# Recognizing a Listeria phosphopantetheinyl transferase with a minibinder

The edge of a β-strand offers hydrogen bonds to a matching backbone, whereas a hydrophobic patch between helices calls for side chains of complementary shape. This site on a 4'-phosphopantetheinyl transferase family protein from Listeria grayi posed both problems to a 67-residue binder.

Target sequence: MLKLYYLNTQNSSKSMENYLLKKISYERFNKIKNLKYTTYRTLSLYSELVLRYSLMRDFAMTTQKICFMSNKYGKPFIKGHPNLHFNISHSKKVIVCAISTNNVGVDIEFTQKNLLHFI

Starting binder: MLSEDEELIRILEKEFGAKAIDLDELLKKKPKDSKGRRRVKVPNSDVIVRVKAGDKDVTVELEDEKN

Co-folded model of the target and the binder:
Amino acid sequence: MLKLYYLNTQNSSKSMENYLLKKISYERFNKIKNLKYTTYRTLSLYSELVLRYSLMRDFAMTTQKICFMSNKYGKPFIKGHPNLHFNISHSKKVIVCAISTNNVGVDIEFTQKNLLHFI
Amino acid sequence: MLSEDEELIRILEKEFGAKAIDLDELLKKKPKDSKGRRRVKVPNSDVIVRVKAGDKDVTVELEDEKN
């Protein structure tokens, strides 16, 4: 099983970000709010939101059931779902999350006209 | 009346274009690059993602020796 989730943050605003911060756990809200740079706060929020979107939409989880832990190597995982692997990547205003029952990696690039030349 | 979770899902979809793409069928015929990744274009966007899935990643890199 391999699923990809996409989010575009172009329409974000400070008021929308403040509203969305209330939709995650208080622990995560405090951690994000204490980041020094606004760009890191925005990125951290929407990266968590795209992952929560995937879990709520396709994995029957609720906000109250979603709990993130770290293994001894610092890699995050979802408590109670050790076989659910994910990886998040971002570029410009786009965030993607790949989810699989296997180890998974994801990276972003943008469509370029010179790529079409090689067909 | 929507639950808090349903409301959040709809906001992410409506305001931020959130969508799910099932890759199991789409990637079956896509070639792998030298690092075992496959490329997919996100529908209705200019975004391409490179995705790799597998149990263990044993990569043999061929480096050019410059002489």

All structures and outcomes were computed predictions, and none was measured in a laboratory.

At the start, the binder's first helix lay against target helices bearing Tyr19, Leu49, Tyr53 and Met56. Its first strand paired with target Leu4 and Tyr6, and its third with target Gly105, Asp107 and Glu109. Each mutant was made from, and compared with, the best design so far, called the template. All replacements were in the binder.

## 1. F16W + V51M

With F16W + V51M, predicted binding held steady, and the template stood. Like the phenylalanine ending the first helix, Trp16 rested against target Met16, Leu20 and Tyr46. It added a hydrogen bond to that tyrosine but gave up packing on target Leu7, Asn8 and Ser12, perhaps an even exchange. On the third strand, Met51 touched target Leu2 as valine had.

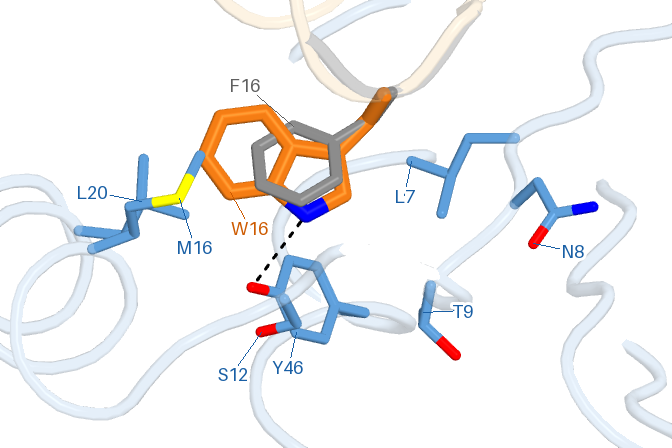
F16W near target Met16, Leu20 and Tyr46, with the old side chain gray, the new one orange and target residues blue. In every panel, a dashed line is a polar contact in that particular model; the text follows the consensus of the predictions, so the two can differ.

## 2. K19V + K52R

The binder bearing K19V + K52R was predicted to perform like the template and was not kept. Both strand positions retained their backbone hydrogen bonds, to target Tyr6 and Gly105 respectively. Arg52 added a salt bridge to target Asp107 without evident net benefit, possibly because surface ion pairs must compete with water.

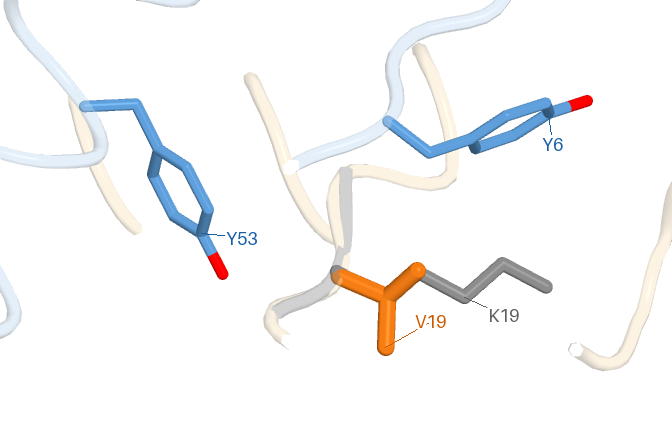
K19V beside target Tyr6 and Tyr53.

## 3. D5S + E7L

In mutant D5S + E7L, predicted target binding was enhanced, and both first-helix replacements entered the template. Ser5 kept the aspartate's contact with target Met56 and its hydrogen bond to the target Thr63 backbone, though not its other contacts. Leu7 only grazed target Tyr19, to which glutamate had hydrogen-bonded.

These losses did not explain the gain. New packing of binder Glu4 on target Thr63 and binder Ile9 on target Arg57 may have helped, as may the removal of two charges from an acidic helix.

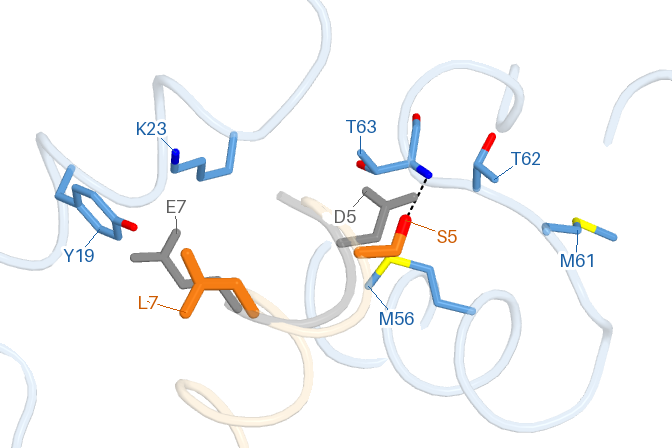
D5S + E7L with target Tyr19, Met56 and Thr63.

## 4. S5W + G54L

The binder with S5W + G54L was expected to bind less avidly than the template and was discarded. Trp5 still met target Met56 but lost serine's hydrogen bond to the target Thr63 backbone. Leu54 kept glycine's backbone bond to target Asn103 and added packing there. Either the lost helix contact or strain in a loop deprived of its flexible glycine could have been responsible.

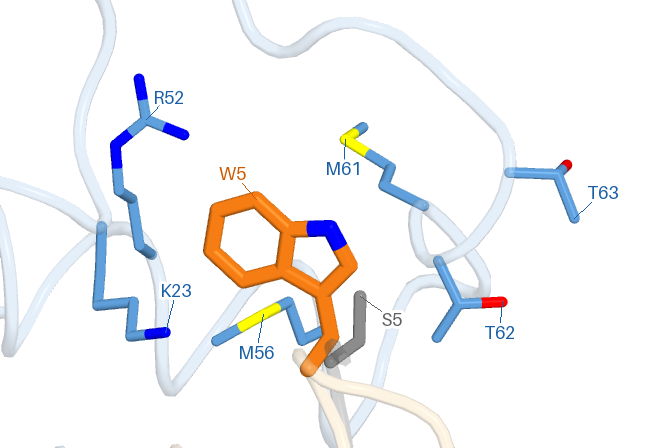
S5W near target Met56, Thr62 and Thr63.

## 5. K52I + G54L

When modelled, K52I + G54L came out behind the template and was dropped. Backbone bonds to target Gly105 and Asn103 survived, and Ile52 added packing on the former, but binder Glu4 and Val49 lost contact with target Thr63 and Val106, respectively. Its presence in two poorer mutants cast suspicion on G54L, although it was never tried alone.

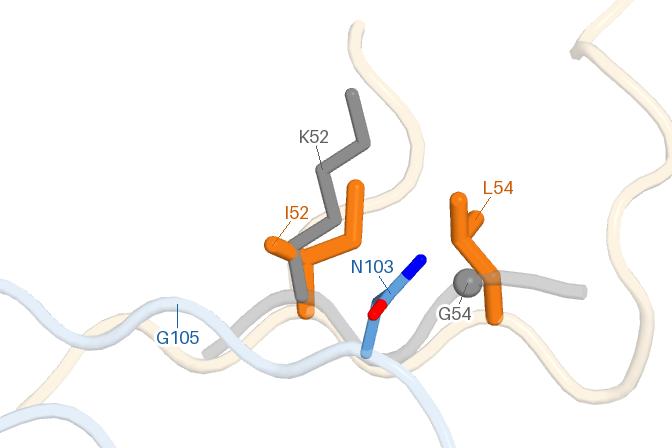
K52I + G54L alongside target Asn103 and Gly105.

## 6. R39K + T59D

R39K + T59D left computed binding steady, so the template remained. On the second strand, Lys39 preserved arginine's positive charge and its salt bridge to target Glu109. On the fourth, Asp59 scarcely reached target Asn103, and threonine had made no lasting contact.

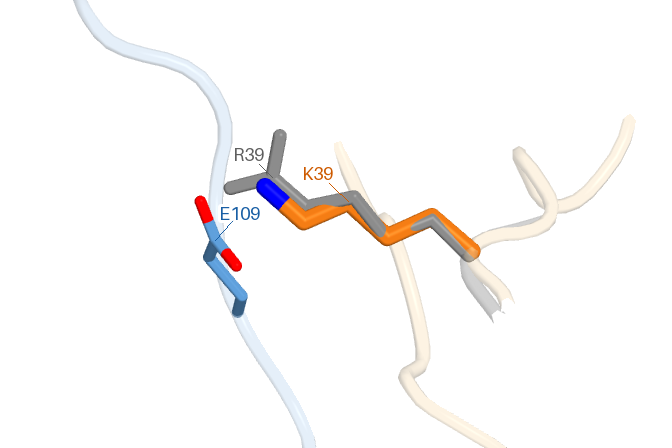
R39K opposite target Glu109.

## 7. E4N + R39K

The binder bearing E4N + R39K underperformed the template in the prediction and was set aside. In the first helix, Glu4 had packed against target Thr63 and hydrogen-bonded to target Gln64, whereas the shorter, neutral asparagine merely brushed the latter. Binder Arg50 also lost its salt bridge to target Asp107. Since Lys39 again paired with target Glu109 and had been tolerated before, E4N was the likelier cause.

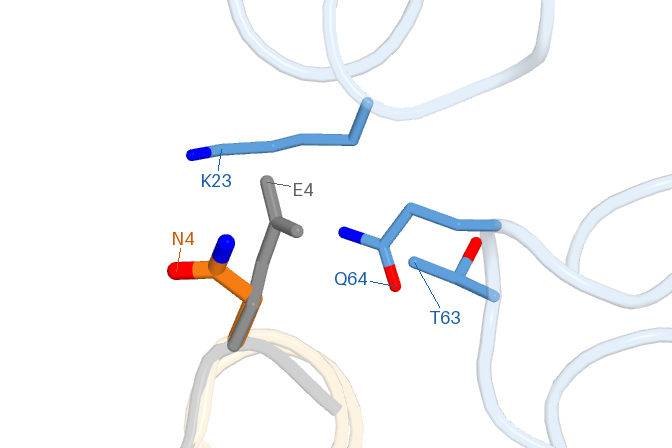
E4N with target Lys23, Thr63 and Gln64.

## 8. S5Q + V49F

Mutant S5Q + V49F showed diminished predicted binding and was not retained. Gln5 extended serine's contacts to target Met61 and Thr62. In the third strand, however, Val49 had nestled among target Leu4, Val96, Val106 and Ile108, while phenylalanine met only target Leu4 and Tyr6. The whole binder shifted, suggesting that the ring did not fit valine's space, though Gln5 may have contributed.

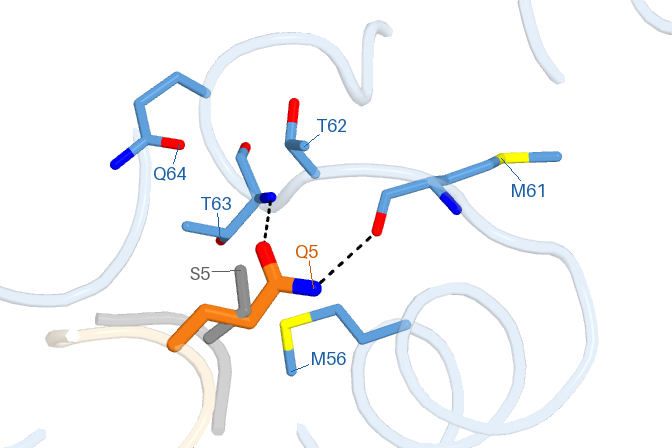
S5Q near target Met56, Met61, Thr62 and Thr63.

## 9. V42F + A53E

The binder with V42F + A53E was expected to bind as avidly as the template, which stayed. Phe42, on the second strand, touched target Tyr6 as valine had. Glu53, on the third, kept alanine's contact with target Leu2 and added hydrogen bonds to target Ser100 and Asn102. The cost of dehydrating a carboxylate, or contacts lost elsewhere, may have offset them.

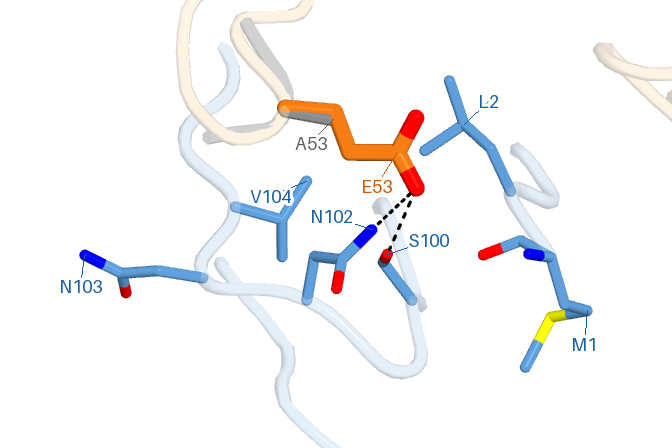
A53E among target Leu2, Ser100 and Asn102.

## 10. V42A + K66F

In the calculation, V42A + K66F came out level with the template and was not adopted. Shortening Val42 to alanine removed its contact with target Tyr6, while Phe66 reached target Asn8 from a loop position where lysine had no stable partner. The changes may have cancelled, or each may have mattered little.

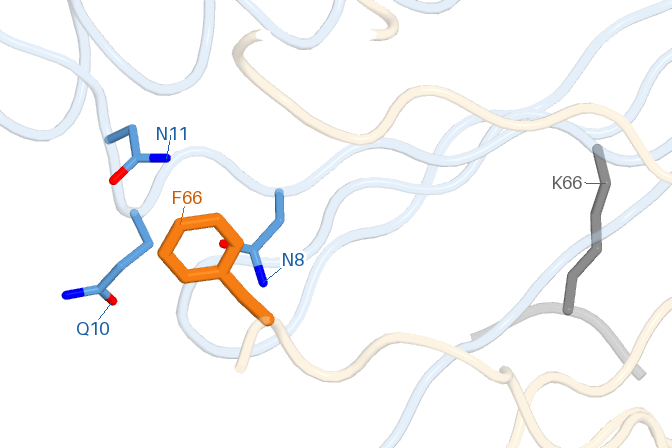
K66F near target Asn8, Gln10 and Asn11, with the old binder superimposed on the new pose.

## 11. K19V + D46F

With K19V + D46F, predicted binding improved, and the mutant became the template. Val19 reproduced lysine's backbone bond and packing with target Tyr6. On the third strand, Phe46 exchanged aspartate's backbone bonds to target Thr111 for one to target Gln112, against which it also packed. Nearby, the backbones of binder Pro43 and Asn44 gained hydrogen bonds to target Tyr6 and Asn8.

K19V had earlier been part of a neutral pair, so the aromatic residue and its neighboring loop seemed the likelier source of the gain, although neither replacement was isolated.

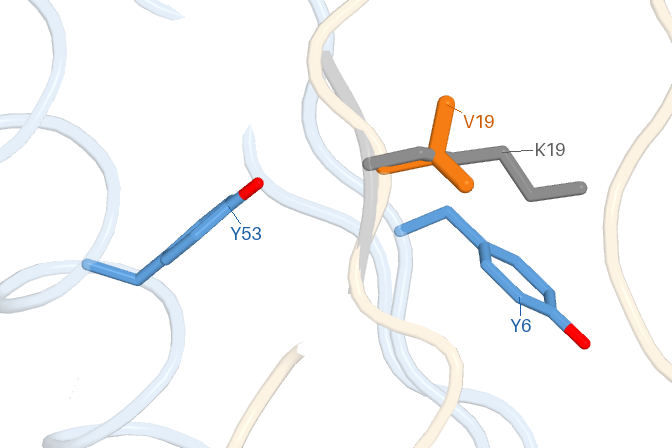
K19V with target Tyr6 and Tyr53.

## 12. F46S + R50Y

The binder bearing F46S + R50Y was predicted to underperform the template and was rejected. Phe46 had engaged target Gln112, while Arg50 had paired with the backbone of target Asp107 and leaned on target Glu109. Neither new residue held a steady contact, the binder shifted, and the recently gained loop bonds disappeared. Together, the replacements apparently loosened the third strand's pairing.

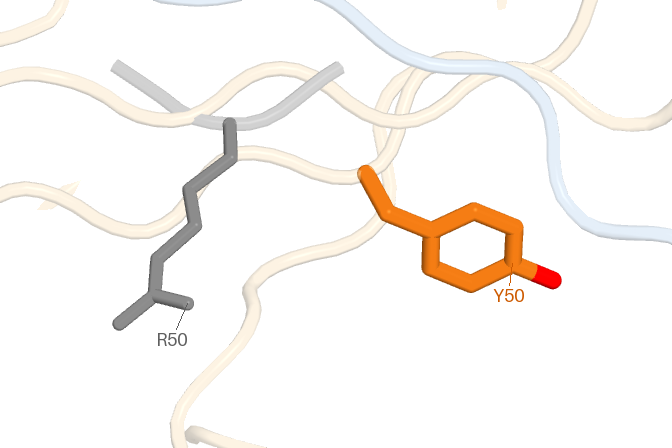
R50Y, with the old binder superimposed on the new pose and no target residue near enough to draw.

## 13. F16Y + K52A

In mutant F16Y + K52A, modelled binding was preserved, and the template was unchanged. Tyr16 kept phenylalanine's contacts and, like tryptophan earlier, added a hydrogen bond to target Tyr46 without evident reward. Ala52 still paired with target Gly105, consistent with a position that worked mainly through its backbone.

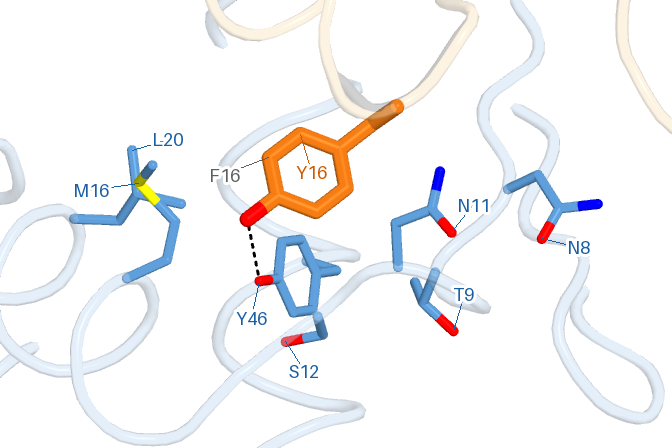
F16Y among target Ser12, Met16, Leu20 and Tyr46.

## 14. I48N + E61A

The binder with I48N + E61A was expected to bind more avidly than the template and replaced it. On the third strand, Asn48 kept the backbone bond to target Glu109 but lost isoleucine's contacts with target Phe110. On the fourth, neither Glu61 nor Ala61 held the target. Binder Asn44 gained a backbone bond to target Tyr6, and binder Phe46 switched its pairing from target Gln112 to Thr111. These contacts offered no clear explanation for the gain.

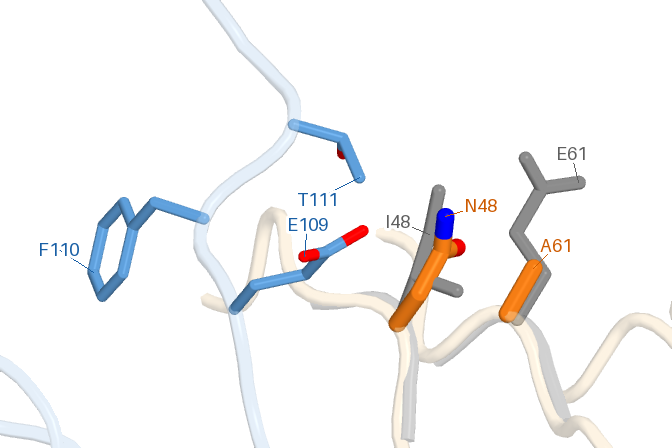
I48N + E61A with target Glu109, Phe110 and Thr111.

## 15. F16R + N44Y

F16R + N44Y was predicted to come out level with the template and was not carried forward. Arg16 surrendered phenylalanine's packing on target Met16 and Leu20 but hydrogen-bonded to target Tyr46 and the backbone of target Asn8, Thr9 and Gln10. In the loop, Tyr44 lay against target Asn8 but lost asparagine's backbone bonds. Arginine's polar network may have compensated for the losses.

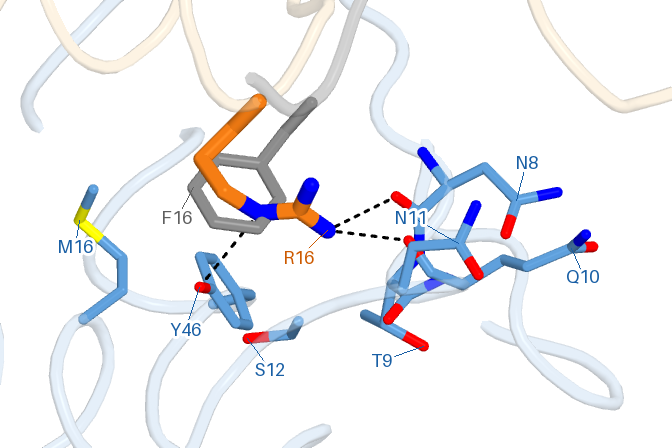
F16R near target Asn8, Thr9, Gln10 and Tyr46.

## 16. S45A + K52V

With S45A + K52V, computed binding held steady, and the template was retained. Ala45 touched target Tyr6 as serine had, although the neighboring loop residues lost their backbone bonds to target Tyr6 and Asn8. Val52 paired with target Gly105, like every residue tried at that position.

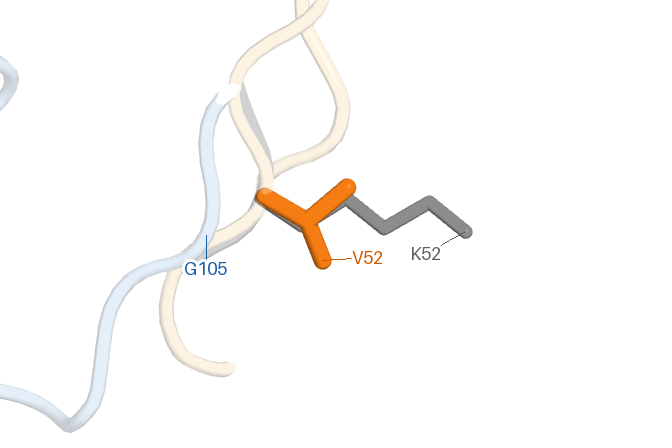
K52V opposite target Gly105.

## What the predictions favored

The best design was mutant 14, which carried D5S + E7L + K19V + D46F + I48N + E61A. It was predicted to bind far better than the starting design, and its interface was modelled with confidence.

Final binder: MLSESELLIRILEKEFGAVAIDLDELLKKKPKDSKGRRRVKVPNSFVNVRVKAGDKDVTVALEDEKN

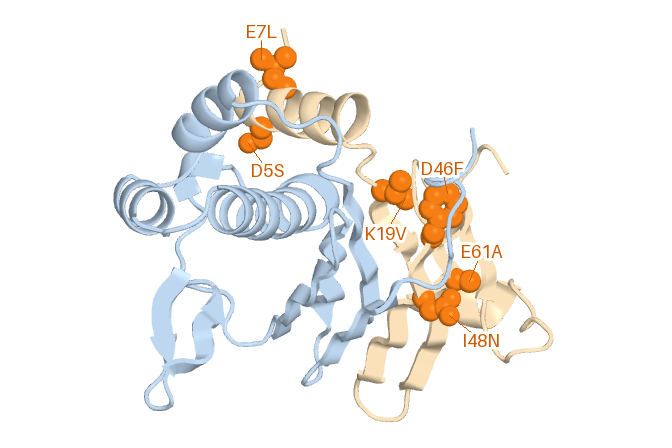
The final complex, with the target pale blue, the binder pale orange and side chains that differ from the start as orange spheres.

Against the target's helices, the favored binder presented hydrophobic Leu8, Ile9, Ile11 and Leu12, with Glu13 bridging to target Arg57, though none of these was varied. The predictions favored glutamate at binder position 4 and the pairing of Ser5 with Leu7. Binder Phe16 covered the patch around target Tyr46, but mutants with other aromatics or arginine there did about as well.

Along the target's strands, recognition rested on backbone pairing by binder residues 19, 21 and 23 and by 46, 48, 50 and 52, supported by aliphatic packing from Ile21, Leu23, Val47, Val49 and Val51. The predictions favored Phe46 together with Val19, and Asn48 together with Ala61, while position 52 accepted varied side chains.

Because replacements came in pairs, the liabilities remained inferences: a bulky residue at binder position 5, asparagine at 4, an aromatic ring at 49, leucine in place of Gly54, and Ser46 combined with Tyr50. Overall, the predictions favored keeping the strands paired and their compact hydrophobic side chains seated, while extra side-chain hydrogen bonds and salt bridges brought no evident advantage.